A proline in a loop of the target lay at the centre of the modelled site, where the starting nanobody met it with CDR1 and CDR2. The target was an AlpA family transcriptional regulator from Simplicispira suum.

Target sequence: MKSHPPEPPSRPITSFPPGALVRTSDICRDPRRGYAGILPIDRSTWHRWVKSGKAPAGRCLAGTSTRVWEIEVVRSLGTMQ

Starting nanobody: QVQLQESGGGLVQAGGSLRLSCAASRSFSKGYTINWYRQPPGMQRELVATITYAGNTFYADSVKGRFTISRDRARNTVYLQMNSLKPEDTGVYYCNAAVASAEGDEVKEYWGQGTQVTVSS

This is the structural model for those sequences.
Amino acid sequence: MKSHPPEPPSRPITSFPPGALVRTSDICRDPRRGYAGILPIDRSTWHRWVKSGKAPAGRCLAGTSTRVWEIEVVRSLGTMQ
Amino acid sequence: QVQLQESGGGLVQAGGSLRLSCAASRSFSKGYTINWYRQPPGMQRELVATITYAGNTFYADSVKGRFTISRDRARNTVYLQMNSLKPEDTGVYYCNAAVASAEGDEVKEYWGQGTQVTVSS
Repeated sequence: MKSHPPEPPSRPITSFPPGALVRTSDICRDPRRGYAGILPIDRSTWHRWVKSGKAPAGRCLAGTSTRVWEIEVVRSLGTMQ
Repeated sequence: QVQLQESGGGLVQAGGSLRLSCAASRSFSKGYTINWYRQPPGMQRELVATITYAGNTFYADSVKGRFTISRDRARNTVYLQMNSLKPEDTGVYYCNAAVASAEGDEVKEYWGQGTQVTVSS
């Protein structure tokens, strides 16, 4: 398979201790890679939650364009009704 | 551009309460998230509380049950009600607004200047 843009590796869920910062590729499922995600949602759903204000905007990791969220915030969204 | 101004800090005895305010120069839109951070003496700044446009709130474990973030849309102001204060809550409290771009690729952040909270035993 070809990969033109760099493919960010997803980290195992066990690598997220309290206070960990996570990115979209950690949060969302990806069936193409067999990754379940912290939440059982795809990237388009996560982006829609951010745009609608269901999820926080996140912040850029210092000196990069990588958007991150606190793991505790992401887990809290998974338990909301 | 949005400008943020914190107020409401001060000296309080342990067990006391304070309400911090974060006044914004314009109304918040869907892309905005408002955060409170704090920086304890000699330590790194840490996230305390978050409120999203939709009104979803999130708290650090160390403040759950004691602190409440809320919003007054008419005044373009976000509040942090801090109850049952402890000496370890001492620090400079910063208001932060984070806004995602329409494309979702970028986040712009705006910071207030901070307000000192000191909790004496």

All structures and binding outcomes were computed and await testing by experiment. Each mutant was made from, and compared with, the best design so far, called the reference. Changed residues belonged to the binder, and their contact partners to the target.

## Mutant 1

This mutant carried tyrosine in place of Thr33, aspartate in place of Thr52 and tyrosine in place of Ala100. Both threonines had touched target Pro56, hydrogen-bonding to the backbones of Ala57 and Gly53, respectively, while Ala100 had touched Ala57. The predicted effect on binding was a large reduction. No reliable pose emerged, perhaps because the larger side chains crowded the loop.

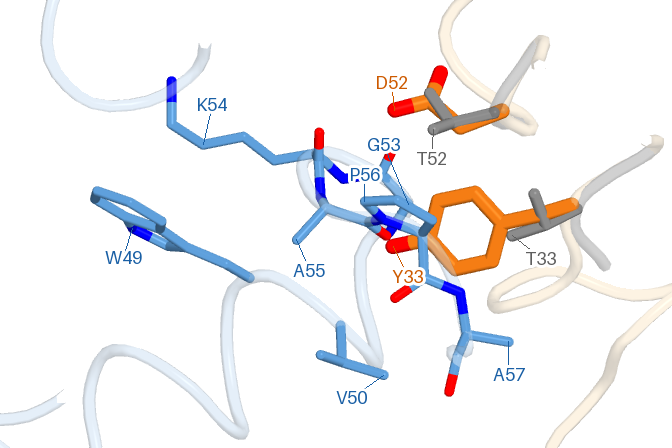
Tyrosine in place of Thr33 and aspartate in place of Thr52 are overlaid on the earlier pose (old side chains gray, new orange) near target Gly53, Pro56 and Ala57 (blue). The close-ups each come from a single predicted structure, whose polar contacts are dashed; only those that persist from model to model count as bonds in the text.

## Mutant 2

Threonine was put in place of CDR3 Gly104, whose backbone had hydrogen-bonded to target Arg67. With this change, predicted binding held. The threonine only grazed Arg67, and another backbone bond to it passed from binder Glu106 to Asp105, suggesting an adaptable loop.

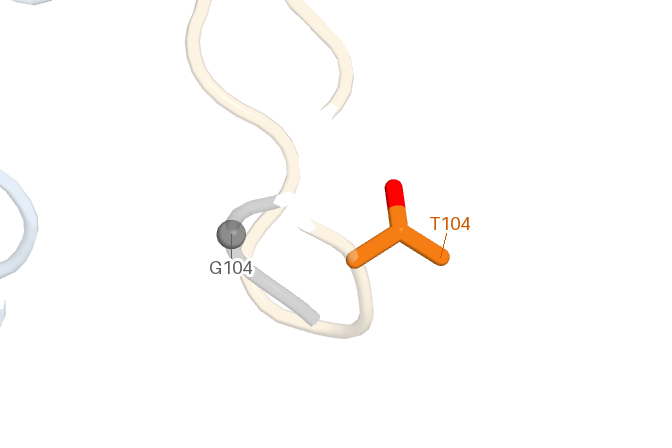
Threonine in place of Gly104 is shown with the old binder overlaid on the new pose and no target residue close enough to draw.

## Mutant 3

Methionine stood in place of Thr33, and isoleucine in place of both Ala102 and Val107 in CDR3. Thr33 had held target Pro56 and Ala57, Ala102 had brushed Lys51, and Val107 had lain against Gly58 and Arg67. For modelled binding, the combination was strongly detrimental. The binder could not be placed reliably, leaving the cause unresolved.

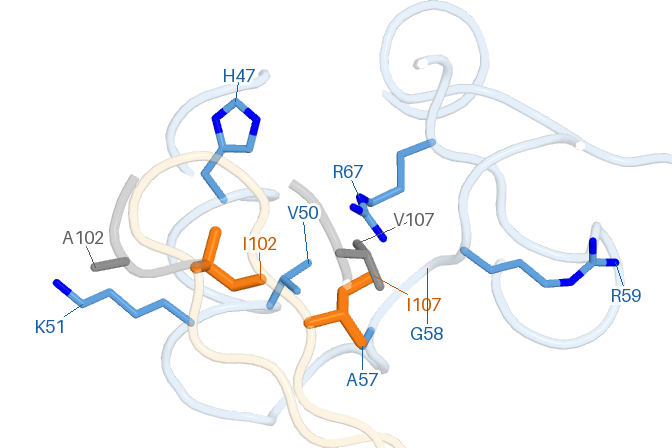
Isoleucines in place of Val107 and Ala102 appear with target Lys51, Gly58 and Arg67.

## Mutant 4

CDR2 received lysine in place of Ala54, isoleucine in place of Asn56 and alanine in place of Phe58. Ala54 and Asn56 had hydrogen-bonded to the target backbone at Gly53 and Lys54, and Phe58 had covered Pro56, Val73, Ser76, Leu77 and Met80. The computed effect on binding was neutral. The new alanine kept only Val73, but the lysine lay along target Ser52 to Lys54 and the isoleucine met Lys54, Leu77 and Met80, possibly compensating.

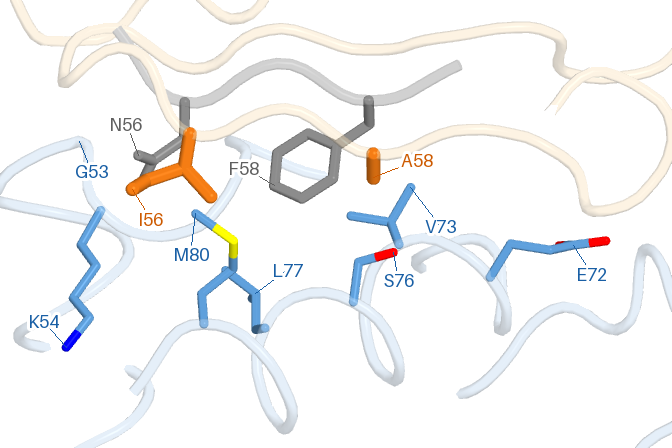
Alanine in place of Phe58 and isoleucine in place of Asn56 appear with target Lys54, Val73, Leu77 and Met80.

## Mutant 5

The changes were aspartate in place of Asn56, valine in place of Ala100 and serine in place of Gly104. The old residues had contacted target Lys54, Met80, Ala57 and Arg67. Predicted binding worsened sharply. Without a dependable pose, no single change could be blamed.

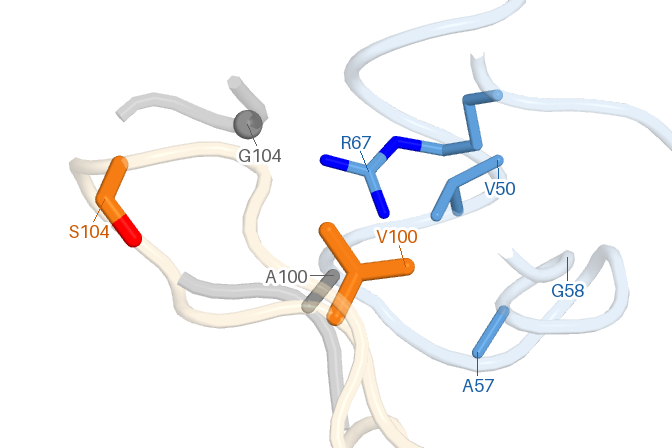
Valine in place of Ala100 and serine in place of Gly104 appear with target Ala57, Gly58 and Arg67.

## Mutant 6

CDR2 took tyrosine in place of Thr50, phenylalanine in place of Tyr53 and valine in place of Ala54. Thr50 had scarcely reached target Pro56, Tyr53 had skimmed Ser52 and Gly53, and Ala54 had shared a backbone hydrogen bond with Gly53. In terms of predicted binding, the set was beneficial, and it became the reference. Tyr50 rested against Pro56 and Val73, Val54 traded the backbone bond for packing, and binder Phe58 exchanged Leu77 and Met80 for Glu72. Better nonpolar coverage may have helped, although no change was isolated.

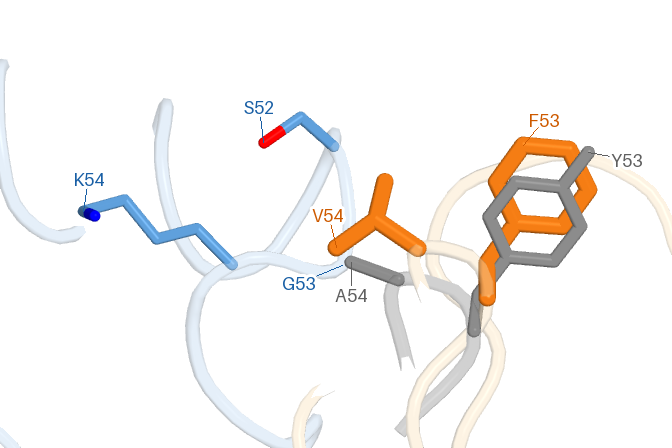
Valine in place of Ala54 and phenylalanine in place of Tyr53 appear with target Ser52, Gly53 and Lys54.

## Mutant 7

Leucine was put in place of Phe58, which had lain on target helix residues Glu72, Val73 and Ser76. Judged against the reference, the predicted effect was reduced binding. Leucine retained only Val73, and binder Glu106 lost its bond to Arg67. The ring probably spanned the helix better.

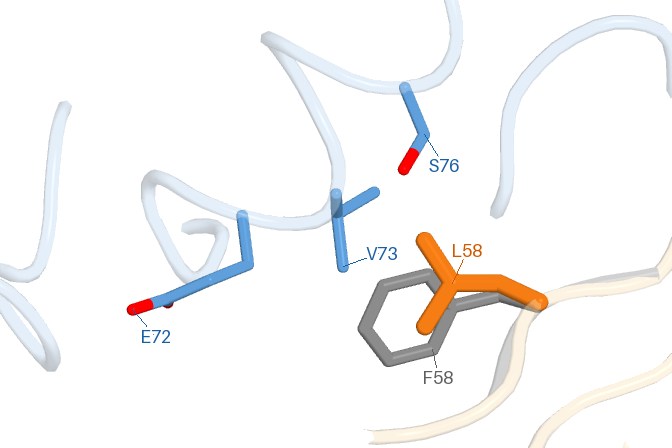
Leucine in place of Phe58 appears with target Glu72, Val73 and Ser76.

## Mutant 8

This mutant had leucine in place of Val54, which had touched target Gly53. Computed binding stayed about level. Leucine also reached target Lys54, a contact apparently worth little.

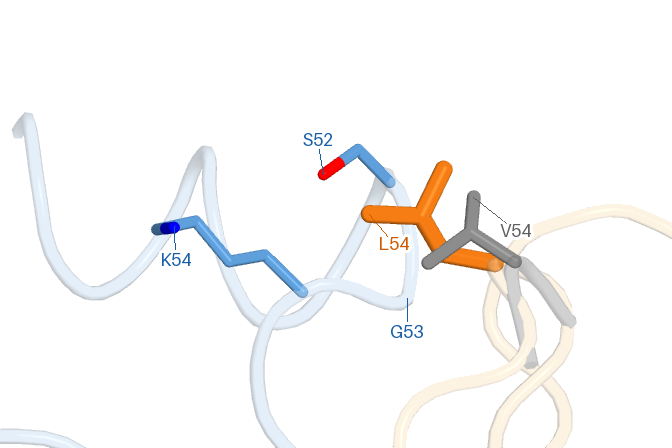
Leucine in place of Val54 appears with target Ser52, Gly53 and Lys54.

## Mutant 9

Glutamine stood in place of CDR2 Thr52, which had nestled against target Gly53 and Pro56 and hydrogen-bonded to the Gly53 backbone. As far as predicted binding went, this was highly detrimental. No trustworthy pose was found, suggesting that a longer side chain could not fit so near the target backbone.

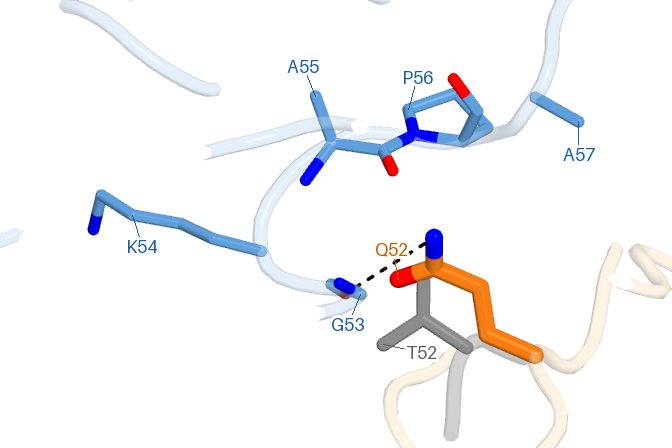
Glutamine in place of Thr52 appears with target Gly53 through Ala57.

## Mutant 10

Tryptophan in place of Thr33 accompanied threonine in place of Val54 and serine in place of Gly104. The original residues had engaged target Pro56, Ala57, Gly53 and Arg67. The effect was a steep fall in expected binding. The pose was uncertain; crowding by tryptophan was a plausible but unproven cause.

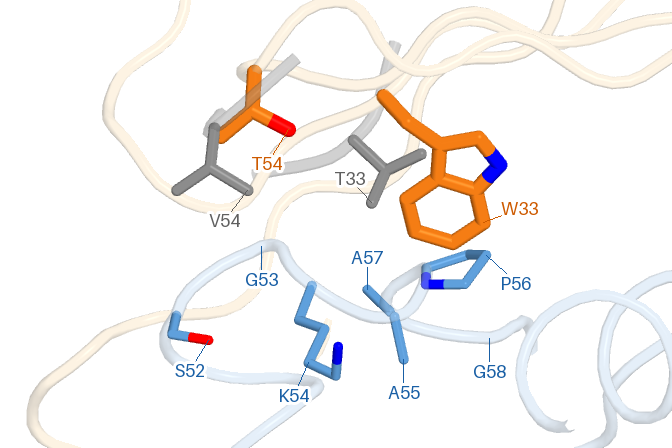
Tryptophan in place of Thr33 and threonine in place of Val54 appear with target Ser52 through Gly58.

## Mutant 11

Valine was put in place of Asn56, which had hydrogen-bonded to the backbone of target Lys54. Modelled binding was essentially unchanged. Valine made only glancing contacts, while binder Tyr37 gained a hydrogen bond to Glu70, so the lost bond seemed either minor or offset.

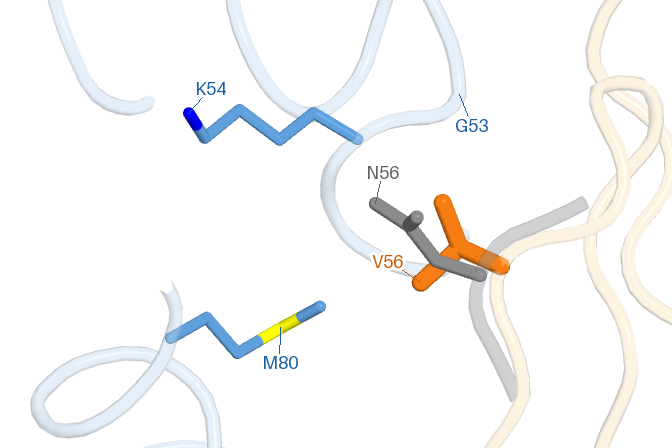
Valine in place of Asn56 appears with target Gly53, Lys54 and Met80.

## Mutant 12

CDR3 received tryptophan in place of Ala98, which had lightly touched target Ala57 and Gly58. For predicted binding, the change was severely detrimental. No dependable complex resulted, probably because the indole ring exceeded the available space.

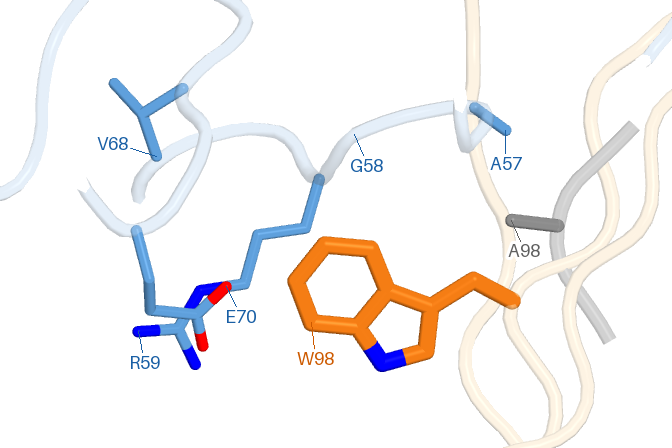
Tryptophan in place of Ala98 appears with target Ala57, Gly58, Arg59 and Glu70.

## Mutant 13

Phenylalanine stood in place of Asn96, a CDR3 residue without consistent target contact. The predicted effect on binding was a large improvement, and this mutant became the reference. Phe96 lay against target Arg59, while binder Tyr37 gained a hydrogen bond to Glu70 and Glu106 lost its bond to Arg67. Aromatic rings pair well with arginine through stacking and cation–π attraction, which may explain the gain.

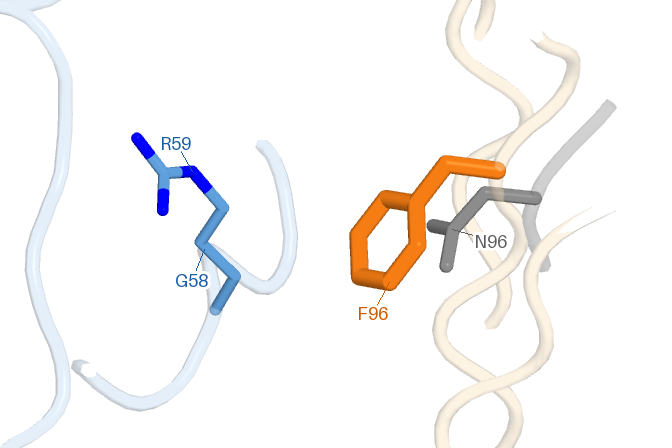
Phenylalanine in place of Asn96 appears with target Gly58 and Arg59.

## Mutant 14

The changes were leucine in place of Val54, tyrosine in place of Asn56 and glutamine in place of Phe96. The old residues had contacted target Gly53, Lys54 and Arg59. Computed binding worsened greatly. Leu54 met target Ser52 and Gly53, and Tyr56 met Lys54 and Met80, but Gln96 hardly reached Arg59, and binder Phe53 lost its packing against Lys51 to Gly53. Removing the Phe96 ring likely contributed, though the changes could not be separated.

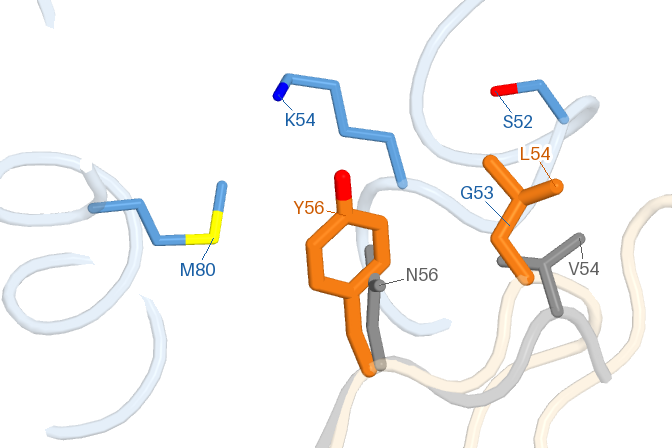
Leucine in place of Val54 and tyrosine in place of Asn56 appear with target Ser52, Gly53, Lys54 and Met80.

## Mutant 15

Leucine was put in place of Tyr50, which had covered target Pro56 and Val73. Where predicted binding was concerned, this was strongly detrimental. Leucine kept both partners, but binder Thr52 lost packing against Gly53, as did Phe53 against Lys51 and Ser52. The tyrosine may have helped seat CDR2.

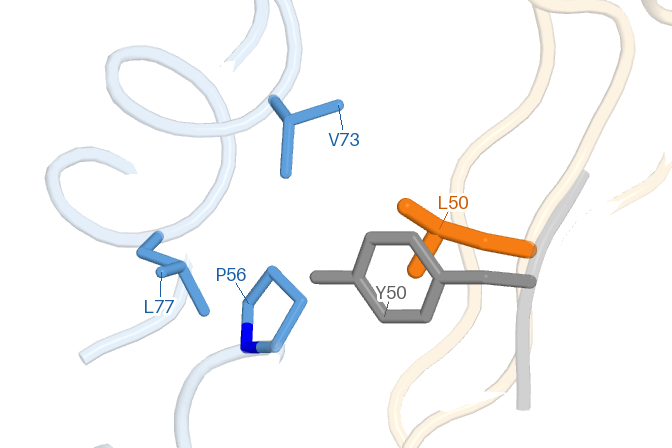
Leucine in place of Tyr50 appears with target Pro56, Val73 and Leu77.

## Mutant 16

CDR1 took glutamine in place of Thr33, which had touched target Pro56 and hydrogen-bonded to the Ala57 backbone. The modelled effect on binding was a large reduction. Glutamine preserved both interactions, and only the packing of binder Thr52 against Gly53 disappeared, so the contacts did not explain so large a loss.

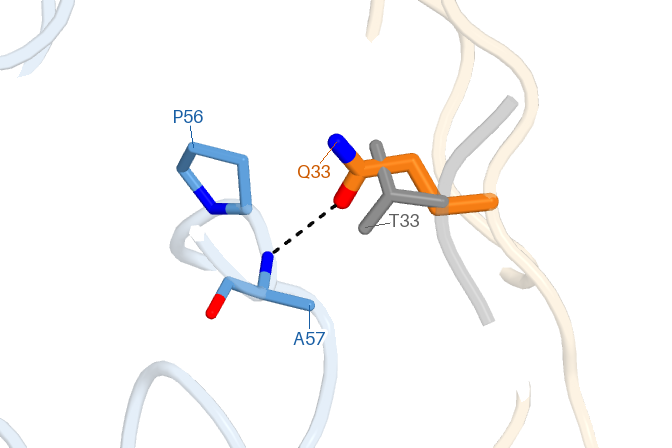
Glutamine in place of Thr33 appears with target Pro56 and Ala57.

## Mutant 17

Serine stood in place of Ala98, which had grazed target Ala57 and Gly58. Predicted binding improved, and the change was kept. Ser98 hydrogen-bonded to the Gly58 backbone, although binder Asn56 lost its bond to Lys54. A small hydroxyl apparently fitted where tryptophan had not.

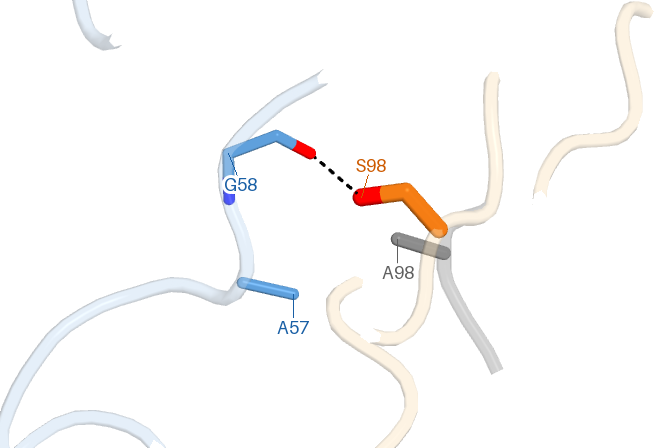
Serine in place of Ala98 appears with target Ala57 and Gly58.

## Final design

Mutant 17 was the best design overall, with far better predicted binding than the starting nanobody. It carried forward Tyr50, Phe53, Val54, Phe96 and Ser98.

Final sequence: QVQLQESGGGLVQAGGSLRLSCAASRSFSKGYTINWYRQPPGMQRELVAYITFVGNTFYADSVKGRFTISRDRARNTVYLQMNSLKPEDTGVYYCFASVASAEGDEVKEYWGQGTQVTVSS

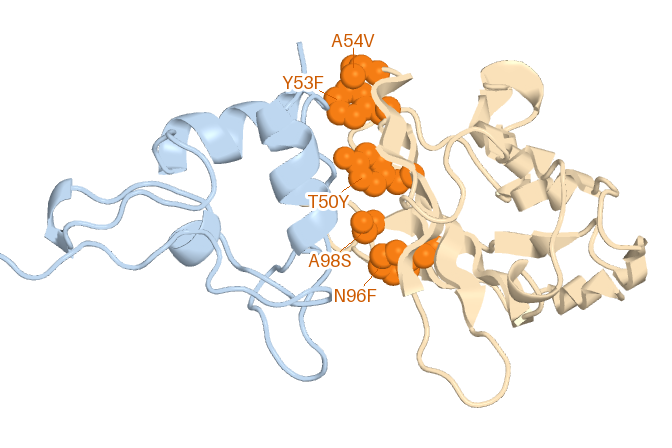
The whole final complex is shown with the target pale blue, the binder pale orange and side chains that differ from the start as orange spheres.

The predictions favored small hydroxyl side chains facing the target's loop backbone: binder Thr33 at Ala57, Thr52 at Gly53 and Ser98 at Gly58. Around these they favored aromatic rings, with Tyr50 over Pro56 and Val73, Phe58 along the helix and Phe96 against Arg59. Binder Phe53 covered target Lys51 to Gly53, framework Tyr37 and Leu47 met Glu70, and CDR3 Ala100 and Glu109 reached Arg67 and Cys60, respectively.

Binder positions 54, 56 and 104 each tolerated a modest single change. The predictions argued against longer side chains at 33 and 52, bulk at 98, and leucine in place of the rings at 50 and 58.